Editing a helical minibinder against ApaG

A tyrosine lies among the strands that form the binding site on the target, the Co2+/Mg2+ efflux protein ApaG from a Planctomycetota bacterium. Nonpolar side chains surround it, with charged residues farther out. All structures and outcomes here were computed, and experiments might show different effects on binding.

Target sequence: MGLRVRAEAQYLAGESDPNRDRFFFVYRIRIENSGSVAAKLLSRRWMILDANNRREEVVGEGVVGKQPVLAPGGIFEYISYCPLRTSWGTMEGAYSFASAEGGDFQVQVGRFYLVPEGGNQIVRESRRA

Starting binder, 77 residues: SSKLKKIYEGLKKLAEAIEKSTNPDARQLLPDVEFVEDAAKEKIDRGEEVSEKNLKIISEIYDNMYETYKAIEKGKN

The binder met the site with its second and third helices, and its Asp32, Ile61 and Met65 lay against that tyrosine, Tyr81. Each step made one edit to the template, the best design so far, which was initially the starting binder.

The first step was Ile57Trp, on the binder's third helix, where isoleucine packed against the target's Leu12 and Val26. The variant was predicted to bind worse, and it had no reliable docked arrangement. The large indole ring probably did not fit the space that isoleucine had filled.

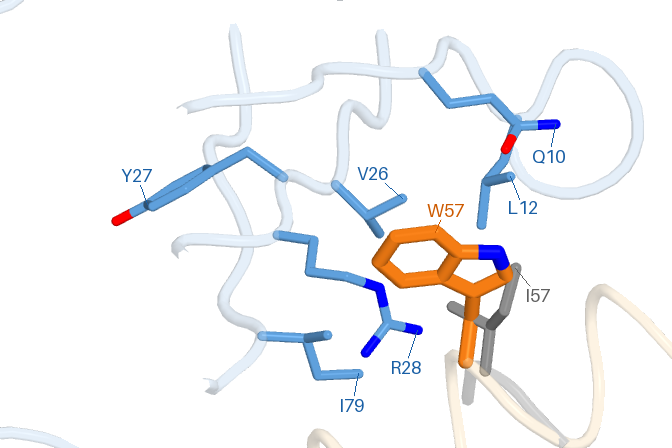
Ile57Trp near the target's Leu12, Val26 and Ile79, with the old side chain gray, the new one orange and target residues blue. Only one of the repeated predictions is pictured each time, with dashes for its possible hydrogen bonds; the text counts only contacts that most of the models share.

Glu67Lys reversed a charge farther along that helix, where glutamate only grazed the target's Val64 and Gly65. It came out behind in the prediction, and the binder's placement became uncertain. So light a contact does not explain the loss, though a positive charge near the target's Lys66 may have been unwelcome.

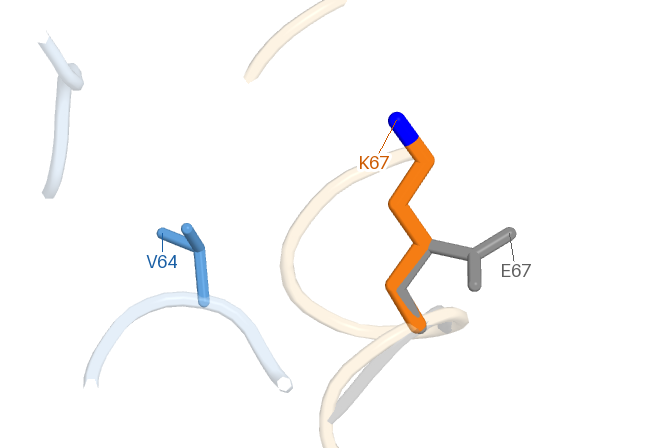
Glu67Lys beside the target's Val64.

Glu67Ser replaced the same glutamate with a small, neutral side chain. The score was essentially unchanged. Serine brushed the target's Val64 and Gly65 just as lightly, suggesting that the negative charge was dispensable.

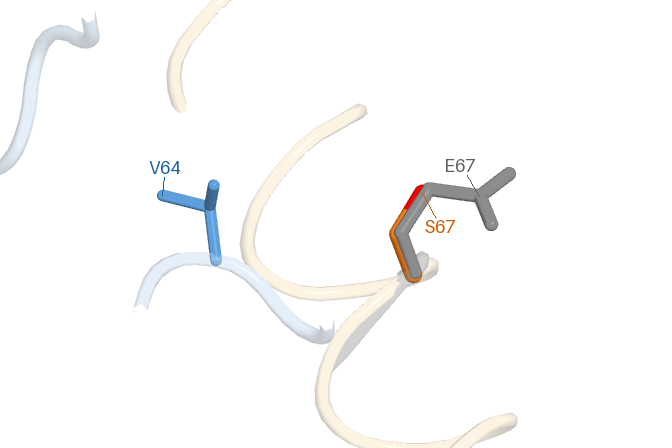
Glu67Ser with the target's Val64 drawn.

Asn64Gln lengthened a third-helix side chain that rested on the target's Val64 and hydrogen-bonded to the backbone of its Ile79. This design was inferior by the score and could not be placed with confidence. Glutamine keeps the amide, but its extra methylene may have made it too long for the gap.

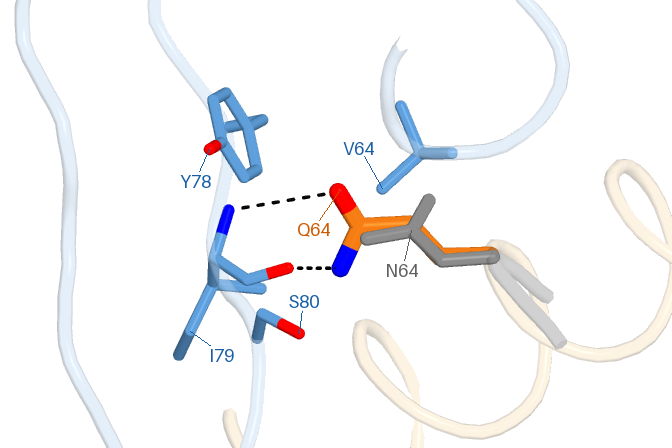
Asn64Gln near the target's Val64, Tyr78, Ile79 and Ser80.

Glu67Gly removed the side chain that skimmed the target's Val64 and Gly65. Predicted binding was worse, with no dependable model of the complex. Since serine had been tolerated, the likelier cause was glycine's flexibility, which tends to destabilize helices.

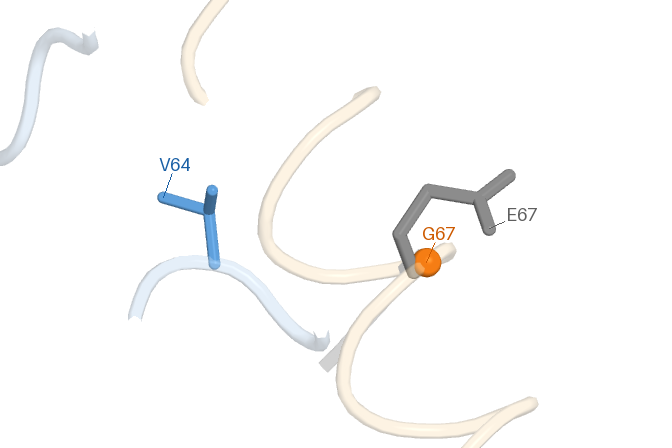
Glu67Gly next to the target's Val64.

On the binder's second helix, Asp38Tyr put an aromatic ring in place of an aspartate that scarcely reached the target's Arg22. The variant came out level in the prediction. Tyrosine found no consistent partner on the target, so this position appeared to lie outside the working interface.

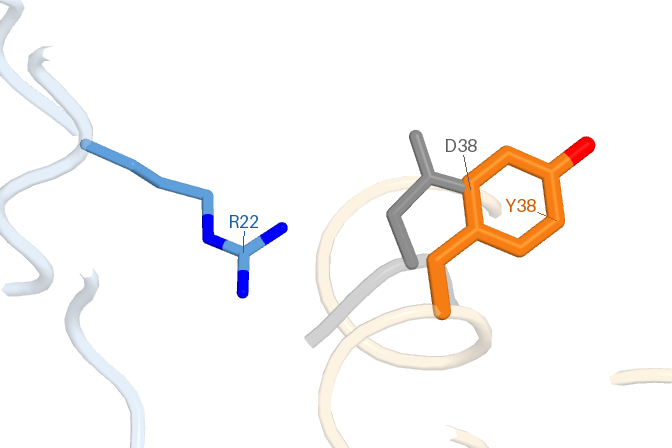
Asp38Tyr and the target's Arg22.

Glu42Gln neutralized a second-helix glutamate that formed salt bridges with the target's Arg20 and Arg22 but also sat near its Asp17. The design was predicted to bind about as well as the template. Glutamine made only faint contact with these residues, and relief from the aspartate's repulsion may have offset the lost attraction.

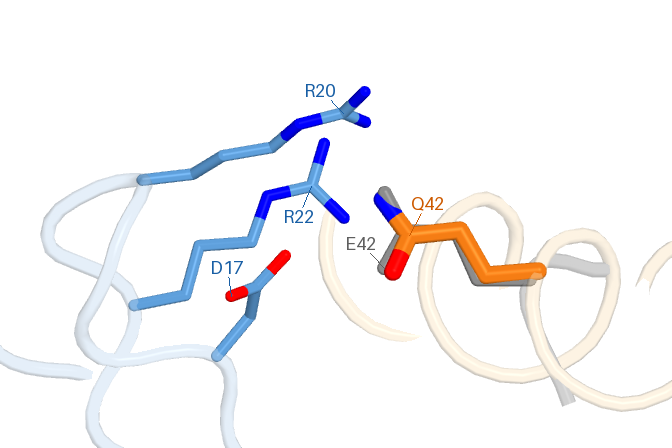
Glu42Gln among the target's Asp17, Arg20 and Arg22.

Asn64Phe introduced a ring where asparagine touched the target's Val64 and bonded to the Ile79 backbone. It fell far behind in the prediction, leaving the docking unresolved. Together with the glutamine result, this suggested that there was little room for a larger side chain.

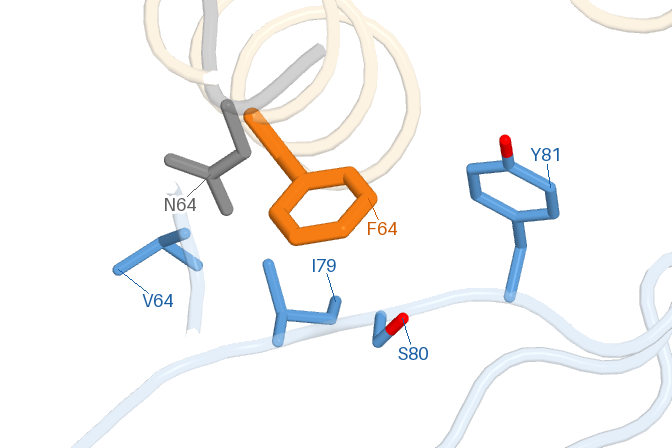
Asn64Phe near the target's Val64, Ile79, Ser80 and Tyr81.

Glu67Asp kept the charge but shortened the side chain at the fringe of the target's Val64 and Gly65. It was neither superior nor inferior by the score. Aspartate touched these residues and the target's Lys66 only lightly. The position thus seemed to accept acidic or small polar residues without gaining from them.

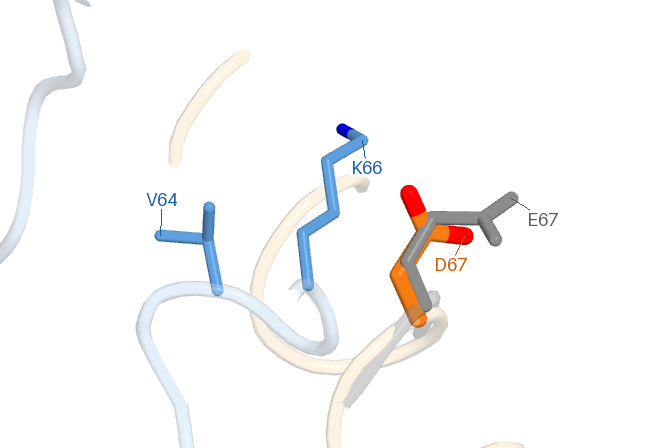
Glu67Asp beside the target's Val64 and Lys66.

Ile61Glu placed a charge in the middle of the third helix, where isoleucine nestled against the target's Val26, Ile79, Ser80 and Tyr81. The variant was predicted to bind far worse, and no trustworthy complex emerged. Burying a carboxylate on this largely nonpolar patch would probably strip it of water without supplying a counter-charge.

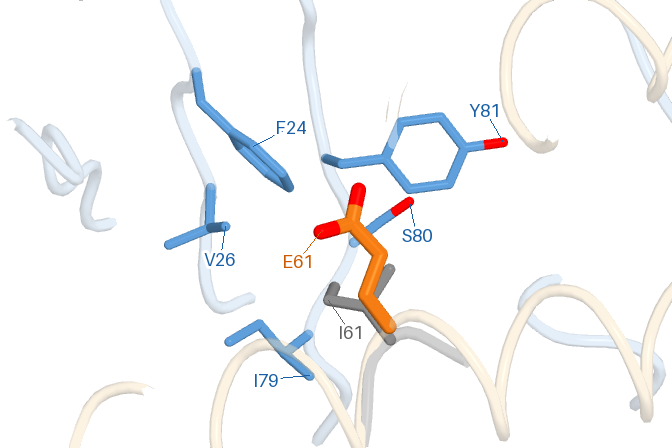
Ile61Glu, with the variant laid onto the earlier design's pose, near the target's Phe24, Val26, Ile79, Ser80 and Tyr81.

Asn77Val changed the binder's C-terminal residue, which lay in a loop just within reach of the target's Gln67. Predicted binding hardly moved. Valine settled against Gln67, while the binder's Glu60 lost its salt bridge to the target's Arg28. The two changes may have cancelled, or both may have mattered little.

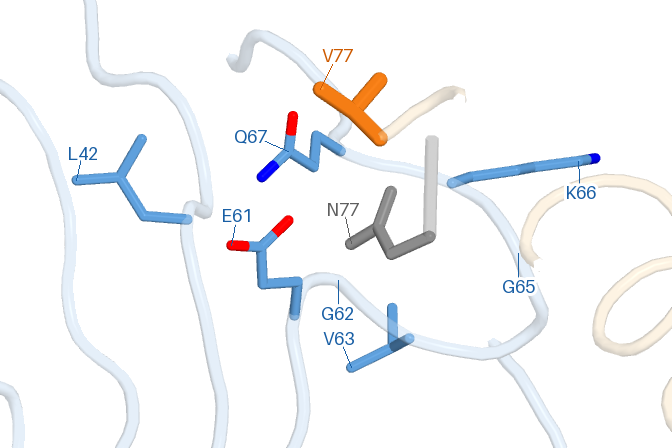
Asn77Val near the target's Gly65, Lys66 and Gln67.

Ile61Phe exchanged the isoleucine lying on the target's Val26, Ile79, Ser80 and Tyr81 for a larger hydrophobic residue. It was markedly inferior by the score, and its position on the target was uncertain. With both glutamate and phenylalanine disfavored, this spot appeared to require a particular shape as well as nonpolar character.

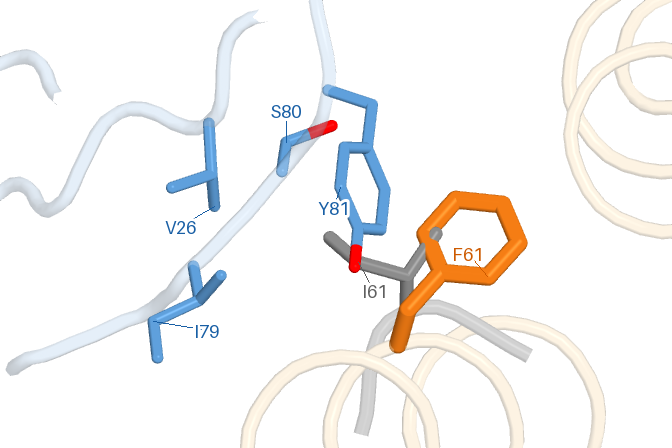
Ile61Phe against the target's Val26, Ile79, Ser80 and Tyr81.

Ala71Arg altered a residue late in the third helix, whose methyl group lay against the target's Gly65. The design came out far behind in the prediction and lacked a credible docked structure. Glycine lets a helix approach closely, probably too closely for arginine, and the target's nearby Lys66 may have added repulsion.

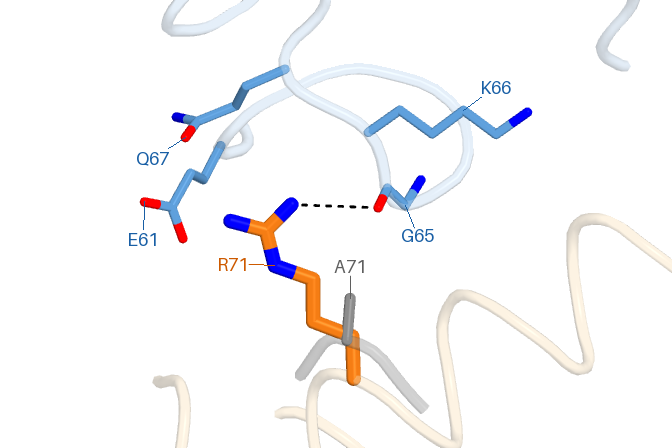
Ala71Arg near the target's Glu61, Gly65, Lys66 and Gln67.

Ile58Thr made a smaller, more polar residue of the third-helix isoleucine that leaned on the target's Glu15. It was predicted to bind worse, with no settled binding geometry. Threonine may have covered the nonpolar stem of Glu15 less well, or supported the binder's own fold less firmly.

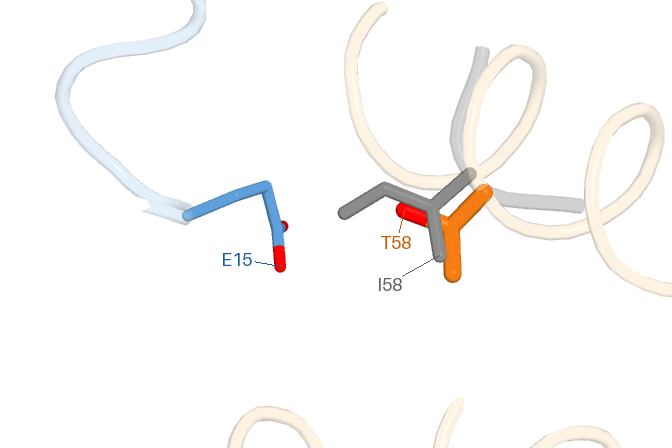
Ile58Thr beside the target's Glu15.

Glu60Leu removed a third-helix carboxylate that paired with the target's Arg28, on a side chain that also touched its Ile79. The variant was inferior by the score, and the model could not dock it reliably. Leucine offers arginine no polar partner, a plausible cause, although the same salt bridge had vanished with Asn77Val at no net cost.

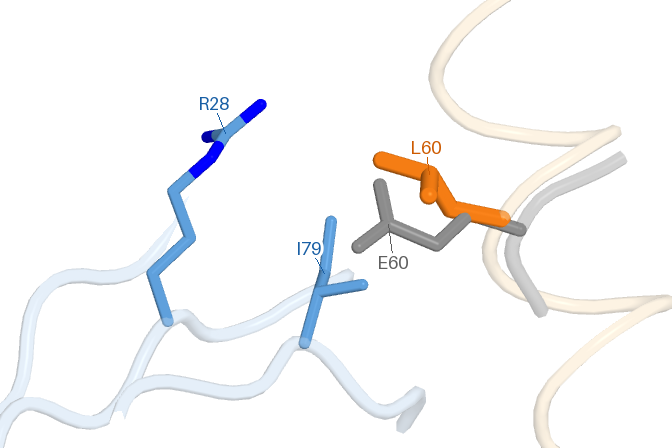
Glu60Leu near the target's Arg28 and Ile79.

Asn64Val put a compact nonpolar residue where asparagine met the target's Val64 and hydrogen-bonded to the Ile79 backbone. It came out about even in the prediction. The new valine packed against both target residues. Elsewhere, the binder's Phe35 and Lys43 gained contacts with the target's Glu15, while the binder's Asn54 lost its bond to Glu15, Phe35 left the target's Pro83, and Glu42 parted from the target's Arg22. Size seemed to matter more at binder position 64 than the hydrogen bond did. Like all the preceding edits, this one was not kept.

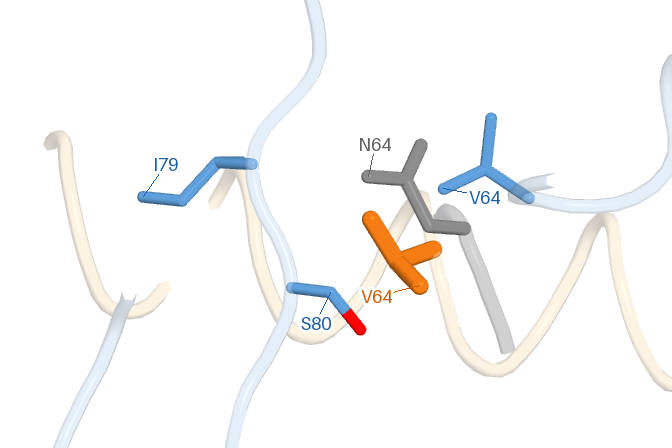
Asn64Val against the target's Val64, Ile79 and Ser80.

Phe35Trp enlarged a second-helix ring that lay on the target's Arg22, Phe24 and Pro83. The variant was predicted to bind better and became the template. Tryptophan kept the same partners, probably covering them more fully with its broader face. The gain came even though the binder's Asn54 lost its hydrogen bond to the target's Glu15.

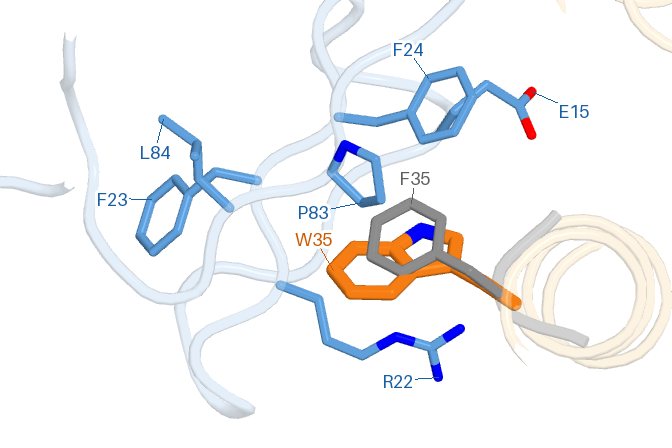
Phe35Trp among the target's Glu15, Arg22, Phe23, Phe24, Pro83 and Leu84.

Asn54His changed a residue early in the third helix, which in this template only brushed the target's Gln10 and Leu12. The design was far superior by the score, and the edit was carried forward alongside Trp35. Histidine both packed against the target's Glu15 and hydrogen-bonded to it, and the binder's Lys43 gained a salt bridge to the same glutamate. The imidazole ring, offering a flat surface and a hydrogen-bond donor, probably helped hold Glu15 between the two binder helices.

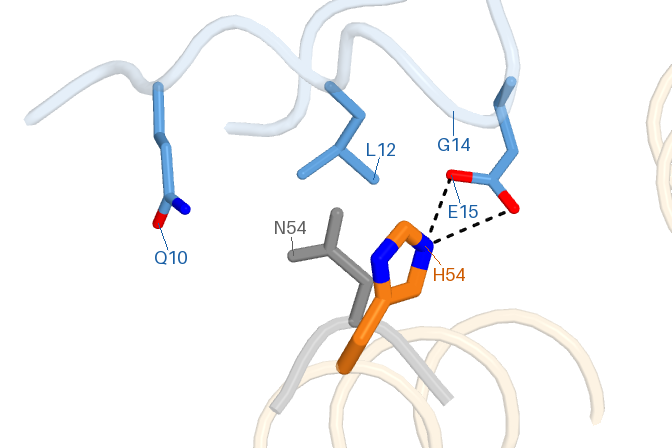
Asn54His near the target's Gln10, Leu12, Gly14 and Glu15.

Ala39Ser added a hydroxyl to a second-helix residue that was in contact with the target's Glu15. It came out ahead in the prediction and joined the template. Serine hydrogen-bonded to Glu15, while the binder's His54 took over packing on the target's Gly14 from Lys43. The hydroxyl likely gave the glutamate another polar partner at little cost in space.

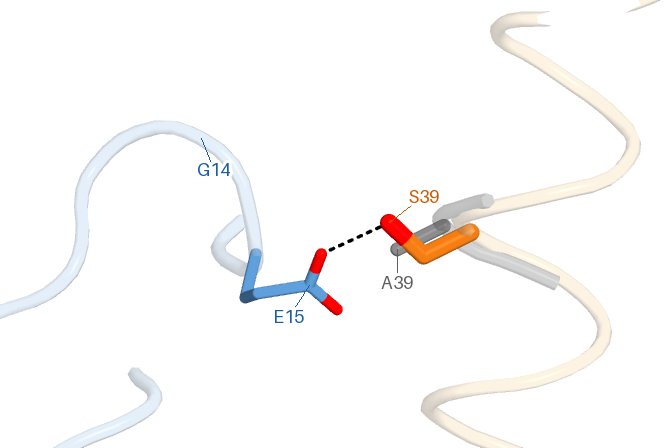
Ala39Ser beside the target's Gly14 and Glu15.

The best design overall therefore carried Phe35Trp, Asn54His and Ala39Ser. It was predicted to bind far better than the starting binder, and its interface was modelled with confidence. In that model, Trp35 also touched the target's Phe23 and hydrogen-bonded to the backbone of its Glu15.

Final binder: SSKLKKIYEGLKKLAEAIEKSTNPDARQLLPDVEWVEDSAKEKIDRGEEVSEKHLKIISEIYDNMYETYKAIEKGKN

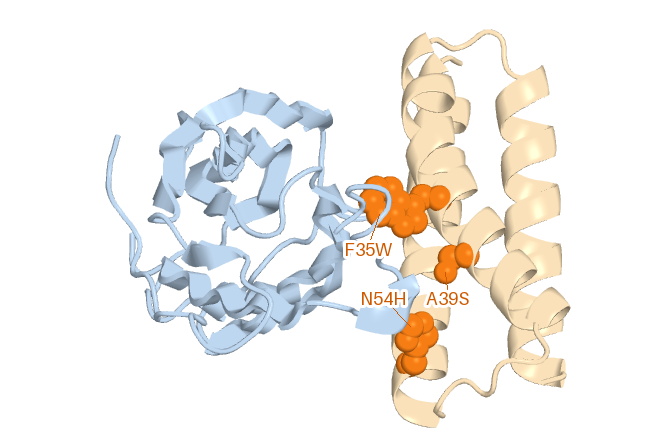
The whole final complex, with the target pale blue, the binder pale orange and the side chains that differ from the start as orange spheres.

The predictions favor a binder that surrounds the target's Glu15 with complementary groups: histidine at binder position 54, serine at 39, lysine at 43 and the nonpolar support of isoleucine at 58. They also favor a broad aromatic ring at 35, lying over the target's Arg22, Phe24 and Pro83. The binder's Asp32 and Met65 remained on Tyr81, and its Val36 on Phe24, but these positions were never varied.

Along the third helix, the predictions favor a close fit: isoleucine at 57 and 61, glutamate at 60 facing the target's Arg28, a compact residue such as asparagine or valine at 64, and alanine at 71 against the target's Gly65. Binder positions 38, 42 and 77 tolerated the replacements tried. The changes to avoid are added bulk at 57, 61, 64 or 71, a buried charge at 61, threonine at 58, leucine at 60, and lysine or glycine at 67.